Antibody Fv mutants against the PPPDE domain of sdu1

The target is the PPPDE domain of the DeSI-like protein sdu1 from Schizosaccharomyces pombe: MKVYINVYDLMPDSPVNKLAWTLGLGIYHTGLVLEGKEYAFGAHEIPGSTGVFATMPRPPLEGCRWRCSIALPNCTLPKPDVDRILIRLSQEFTGLSYSLLERNCNHFTNAAAIELTGSPIPSFLNRISRIGLAFPTITNALL

The starting binder is an antibody Fv with heavy and light variable domains: VH: QVQLVQSGAEVKKPGASVKVSCKASGYTFTKYHMHWVRQAPGQGLEWMGYIRPQYGIIKYNEKFKGKATMTSDTSASTAYMELSSLRSDDTAVYYCARSIRHSLSMAYWGQGTTVTVSS VL: DIVMTQSPSTLSASVGDRVTITCKASQSVKEFLAWYQQKPGKAPKLLISDATKLQSGVPSRFSGSGSGTEFTLTISSLQPDDFATYFCQQDLLIPLTFGQGTKLEIK

Predicted complex (target, then binder):
């Protein structure tokens, strides 16, 4: 099974953002595509309910601009094992568990990439969140 | 040939802690989930949680959050489980077990570590 | 948590008998069920994964069937080595849960 991720830029299109993209310093959203469905993770307020959702690839996301697709290794798992993984990740990634720095959409995409292909997503996709975690006093003041 | 070798039996007093080790060999340690399962005397099996060593992902059975702490040392291919604030009802055999590659079914088991908590 | 309930709790049988052990889940686990054998003082041994997949080195007299909420382990002709305790386990949702066990004894 072919697996890839769609990368979306969350910053406005600008010369600053073009430089940020070139340096891998932007704020990104990702979705994992498998068998014609794009899986992503978002926040919501319903207790115990999954934040994981599926759409057709490259849905029209407000405030997001598609940047690229990044291929991952093919998934060689039988379909029942793929279903097991997605169900289990849906249980883990609840809408209330969403955290901008610690459990965002890219953390879900990364967990799914590892389970389905054995490879993580490119590390620059969550670089800004990792920088924020390294400086919690400053980050907490800005949030 | 996959092999899981656990540390030896422990006798502890209430309030103490114990750390059980599970040394893995015969496979790539980081590619598989390592589970911990307990069995109280004369009782059934109870899943405590797992660790995924490569990415440090840990899932606990809610019953054992605060009681059990799972860690691993990937350079030594060894998983650890520490039990804190031991009580007499923590007396059990503790197993490590490795999943098969594409599921959480546990194909390979350590020999078990008996932890006895007595006053 | 998904509760796994086995029946019977104890089963007496003779060598050569066909035996069936049932496992019932409190909600659908699809095909994601394993069967284990455990002898006294020993670690459990995986017999069957994904309800029906016989593990390497397990005798063909063992078979599994079922899906959803109800599963069976069948031993077509008991051998002396088969007297043990048997556990089912679902591996779909966390926490992973085992049945309470079925002790298979010599009649």

The site is largely helical, covering target residues Leu77 to Glu92 and a patch around Ile114 and Glu115. Binder residues are always marked heavy or light, and unmarked ones are the target's. Numbering runs sequentially along each chain.

At the start, light Asp50 and light Asp91 form salt bridges with Arg84, while light Phe32 and light Leu92 pack against it. Heavy Leu104 and light Ile94 rest on Arg88, and heavy Tyr55 on Ile114. Heavy Arg52 pairs with Glu115, and heavy Lys59 with Glu92.

Each mutant is built on, and compared with, the best design so far, called the template. All structures and effects here are model predictions, untested by experiment.

Carrying heavy leucine 104 to tryptophan, light lysine 30 to tyrosine and light isoleucine 94 to serine, the binder is about unchanged in predicted binding. The tryptophan stays on Arg88, and the tyrosine packs against Ile87, which the lysine only grazed. The small serine loses the isoleucine's packing on Arg88 and its backbone hydrogen bond to Gln91. Gains and losses may cancel, and the starting design remains the template.

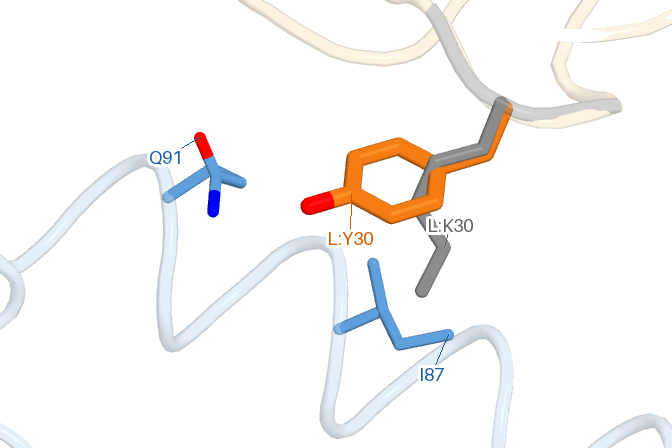
Light lysine 30 to tyrosine, with the old binder laid onto the new pose, shows the old side chain in gray, the new in orange, and target Ile87 and Gln91 in blue. Dashes in these pictures mark polar contacts in a single prediction; the description keeps to bonds found in a majority of the models.

For light aspartate 50 to glutamate, the predicted effect is strongly unfavorable for binding. The aspartate bridges to Arg84 while lying near the like-charged Asp81. Glutamate keeps the charge but adds a methylene, which this spot may not accommodate. The mutant cannot be placed reliably on the target, so its contacts are unknown. It is dropped.

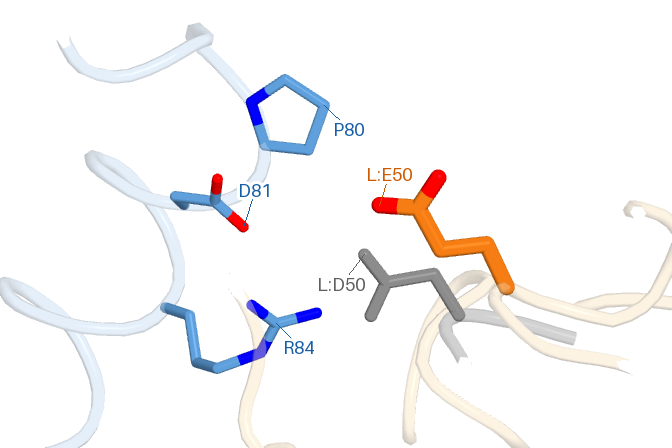
Light aspartate 50 to glutamate is shown with target Pro80, Asp81 and Arg84.

Following light phenylalanine 32 to tyrosine, the binder is expected to bind about as tightly as the template. The ring still covers Pro80 and Arg84, and the tyrosine adds a hydrogen bond to Asp83, while heavy His102 trades Asp81 for Ile85. The new bond may only replace one to water. The phenylalanine stays.

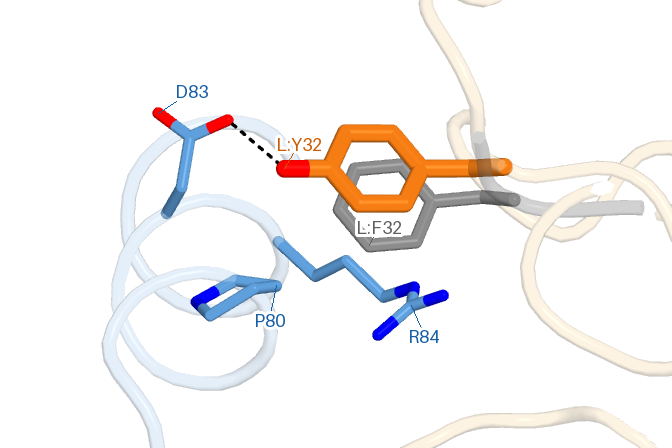
Light phenylalanine 32 to tyrosine is shown with target Pro80, Asp83 and Arg84.

With heavy histidine 102 to glutamine, heavy serine 103 to aspartate and light phenylalanine 32 to aspartate, modelled binding is severely impaired. In the template, the histidine lies against Leu77 and Asp81, the serine brushes Arg84, and the phenylalanine covers Pro80 and Arg84. No dependable pose emerges for the mutant. Removing two rings and adding acids near Asp81 could both hurt, but the causes cannot be separated. None is kept.

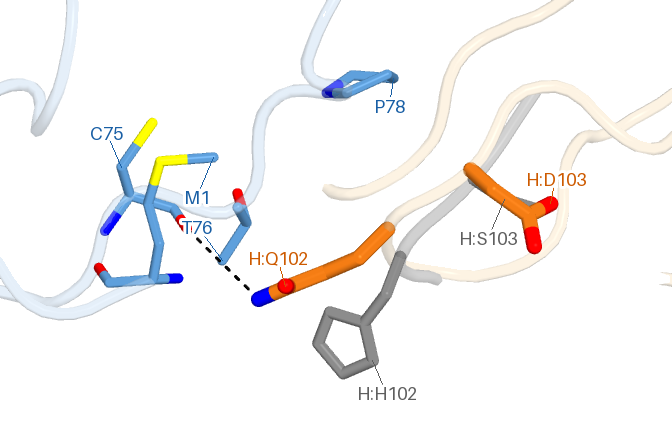
Heavy histidine 102 to glutamine and heavy serine 103 to aspartate appear with target Met1, Cys75, Thr76 and Pro78, the old binder overlaid on the new pose.

For light aspartate 91 to threonine, the computed effect on binding is unfavorable. This CDR-L3 aspartate makes a salt bridge with Arg84 and a backbone hydrogen bond to Arg88. Neutral threonine cannot supply the charge, a plausible cause, although the mutant's pose is uncertain. The aspartate stays.

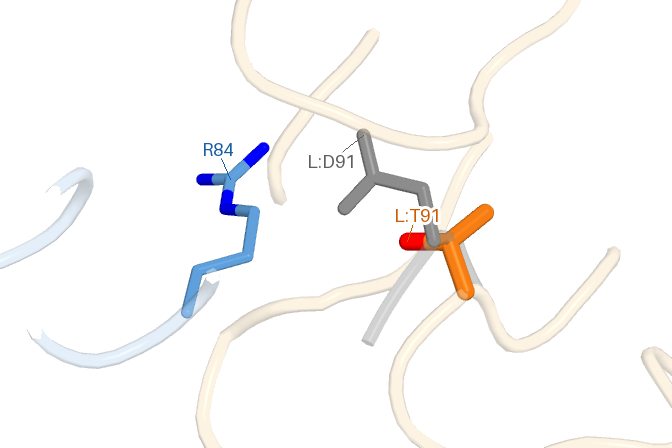
Light aspartate 91 to threonine is shown with target Arg84.

Following heavy leucine 104 to threonine, light lysine 30 to arginine and light leucine 93 to tyrosine, the binder is predicted to bind more tightly. The threonine keeps the packing on Arg88 and adds a hydrogen bond to it. The arginine forms a salt bridge with Asp83, which the lysine hardly reached, and the tyrosine lies on Ile87 where the leucine lay on Gln91. The new charge pair may help, but no mutation is tested alone here. This mutant becomes the template.

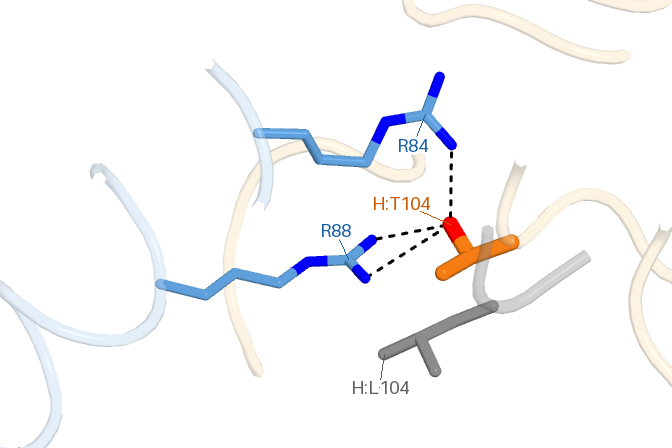
Heavy leucine 104 to threonine is shown with target Arg84 and Arg88.

Carrying light aspartate 91 to tryptophan, the binder is greatly impaired in predicted binding relative to the new template, and has no trustworthy pose. Like threonine, tryptophan removes a charged partner of Arg84, and its bulk may also crowd the interface. It is discarded.

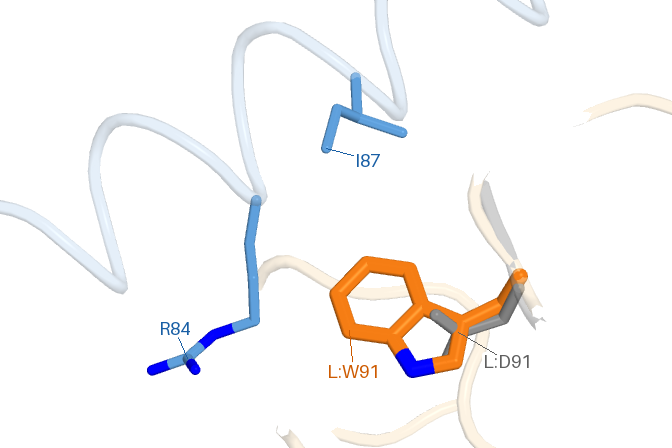
Light aspartate 91 to tryptophan appears with target Arg84 and Ile87, the old binder overlaid on the new pose.

For heavy tyrosine 55 to tryptophan, the modelled effect is unfavorable for binding. The template's CDR-H2 tyrosine rests on Ile114 and Pro120, whereas the tryptophan meets Ala111 and Ile114 in a shifted pose. Glu92 gains hydrogen bonds from heavy His33 and heavy Tyr50 but loses its salt bridge with heavy Lys59. Heavy His102 leaves Leu77, and heavy Thr104 loses its hydrogen bond to Arg88. The larger ring may fit only at the expense of CDR-H3, and the template stands.

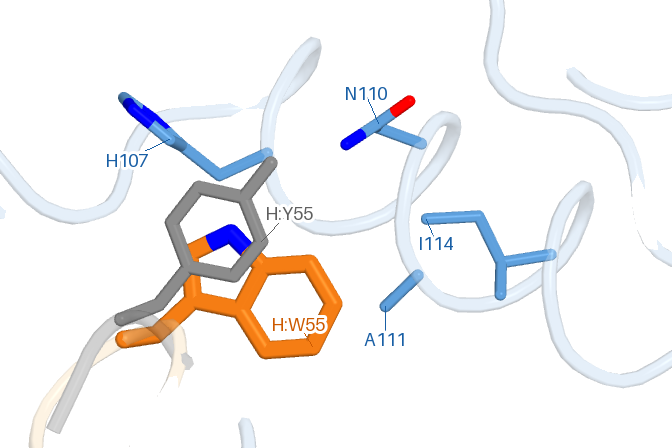
Heavy tyrosine 55 to tryptophan appears with target His107, Asn110, Ala111 and Ile114, the old binder overlaid on the new pose.

Following heavy serine 103 to arginine, the binder is expected to bind less tightly. In this template the serine hydrogen-bonds to Arg84. The arginine packs there instead, bringing two positive charges together. Repulsion probably outweighs new contacts elsewhere, such as heavy His33 with Glu115, and the heavy Lys59 salt bridge is lost too. The serine stays.

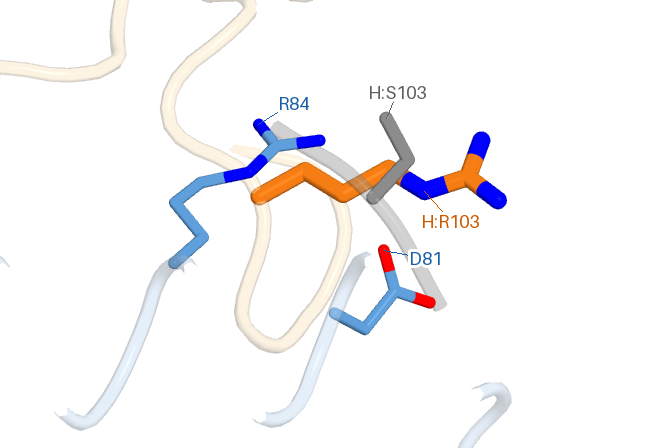
Heavy serine 103 to arginine is shown with target Asp81 and Arg84.

With heavy histidine 102 to tyrosine, heavy threonine 104 to tyrosine and light isoleucine 94 to leucine, computed binding is essentially unchanged. Heavy Tyr102 reaches beyond Leu77 to Asp81 and Ile85, heavy Tyr104 lies on Arg88 without the threonine's hydrogen bond, and the leucine packs on Gln91 rather than Arg88. The pose shifts, and both heavy Lys59 and light Asp91 lose their salt bridges. Broader packing may compensate. The template is retained.

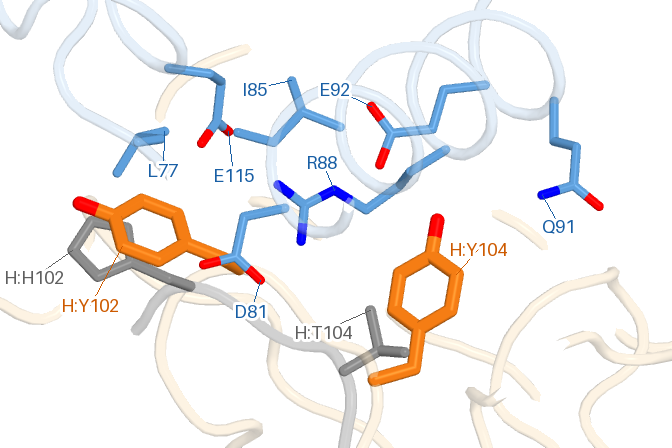
Heavy histidine 102 to tyrosine and heavy threonine 104 to tyrosine appear with target Leu77, Asp81, Ile85, Arg88, Gln91, Glu92 and Glu115, the old binder overlaid on the new pose.

For light glutamate 31 to valine, light phenylalanine 32 to tryptophan and light leucine 96 to tryptophan, the predicted effect on binding is unfavorable. The valine loses a faint contact with Pro80, light Trp32 adds Asp81 to the old ring's contacts, and light Trp96 skims Arg84 instead of Arg88. The binder moves, separating heavy Tyr55 from Pro120 and breaking the heavy Lys59 salt bridge and the heavy Thr104 hydrogen bond. Added bulk is a possible cause, and all three are dropped.

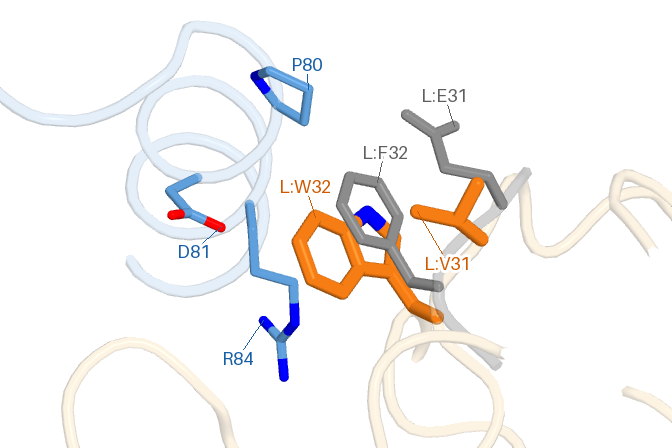
Light phenylalanine 32 to tryptophan and light glutamate 31 to valine are shown with target Pro80, Asp81 and Arg84.

Following heavy histidine 102 to methionine, heavy threonine 104 to tryptophan and light leucine 92 to tryptophan, the binder is predicted to bind less tightly. The methionine extends from Leu77 to Asp81 and Ile85, and heavy Trp104 keeps only the packing on Arg88. Light Trp92 stays on Ile87 but leaves Arg84 for Asp83. In the altered pose, heavy Tyr55 loses both Ile114 and Pro120, which may cost more than the new packing returns. The template stands.

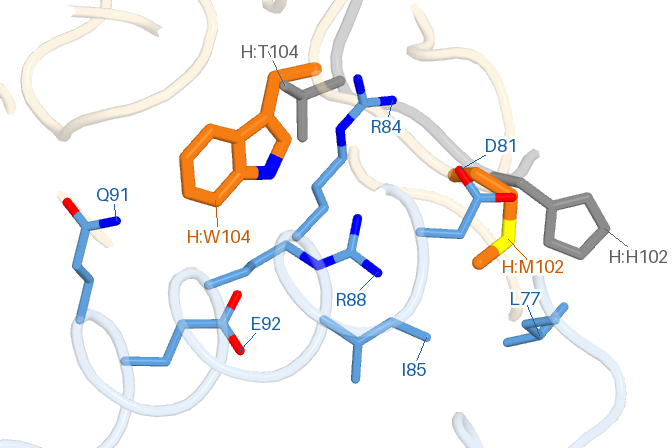
Heavy histidine 102 to methionine and heavy threonine 104 to tryptophan appear with target Leu77, Asp81, Arg84, Ile85, Arg88, Gln91 and Glu92, the old binder overlaid on the new pose.

Carrying heavy tyrosine 55 to leucine, heavy arginine 101 to lysine and light threonine 52 to serine, the binder is improved in predicted binding. The leucine sits on Ala111 instead of Ile114 and Pro120. As the pose shifts, heavy Tyr50 and heavy Ile57 close in on Glu92, which loses its salt bridge with heavy Lys59. The other two mutated positions have no stable target contact before or after, so the leucine is the likeliest contributor, though it is not isolated. All three pass into the template.

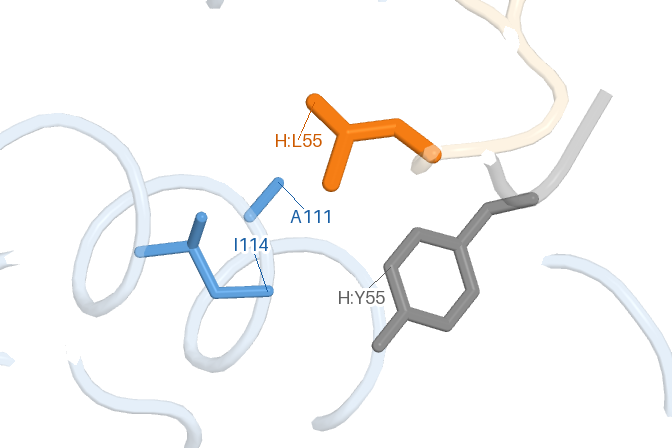
Heavy tyrosine 55 to leucine appears with target Ala111 and Ile114, the old binder overlaid on the new pose.

For heavy threonine 104 to leucine, the computed effect is favorable for binding. Restoring the starting residue gives up a hydrogen bond to Arg88 but keeps the packing. Heavy His33 joins it on Arg88, while heavy Gln54 and heavy Leu55 gain Ile114. Leucine may better suit the arginine's aliphatic stem. This suggests that the earlier gain came from the threonine's two light-chain companions, although the template has since changed. The leucine is kept.

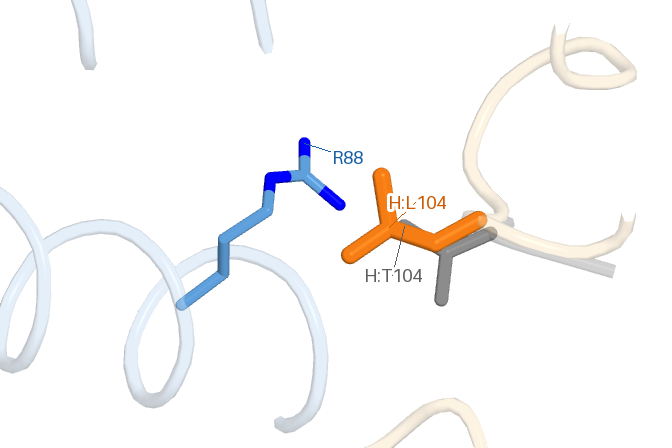
Heavy threonine 104 to leucine is shown with target Arg88.

This last mutant is the best overall, with a confidently modelled interface and far better predicted binding than the start. It differs from the start by heavy Leu55, heavy Lys101, light Arg30, light Ser52 and light Tyr93.

Its sequence is: VH: QVQLVQSGAEVKKPGASVKVSCKASGYTFTKYHMHWVRQAPGQGLEWMGYIRPQLGIIKYNEKFKGKATMTSDTSASTAYMELSSLRSDDTAVYYCARSIKHSLSMAYWGQGTTVTVSS VL: DIVMTQSPSTLSASVGDRVTITCKASQSVREFLAWYQQKPGKAPKLLISDASKLQSGVPSRFSGSGSGTEFTLTISSLQPDDFATYFCQQDLYIPLTFGQGTKLEIK

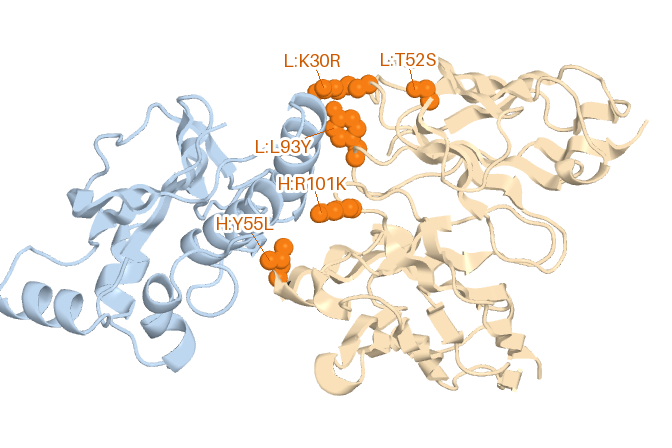
The whole final complex shows the target in pale blue, the binder in pale orange, and side chains that differ from the start as orange spheres.

The predictions favor a binder built around target Arg84 and Arg88. Arg84 is best served by aspartates at light 50 and light 91, phenylalanine or tyrosine at light 32, and a small neutral serine at heavy 103. Against Arg88, leucine is preferred to threonine at heavy 104. Light Arg30 on Asp83, light Tyr93 on Ile87 and heavy Leu55 on Ala111 and Ile114 are also favored, each as part of a group of mutations. Heavy Arg52 on Glu115 and heavy Tyr50 on Glu92 extend the modelled interface, though neither is varied. The predictions argue against lengthening the acid at light 50, replacing the one at light 91, placing a positive charge beside Arg84, or putting tryptophan at heavy 55. Tryptophans at light 32, light 92 and light 96 are suspect too, but are seen only in combination with other mutations.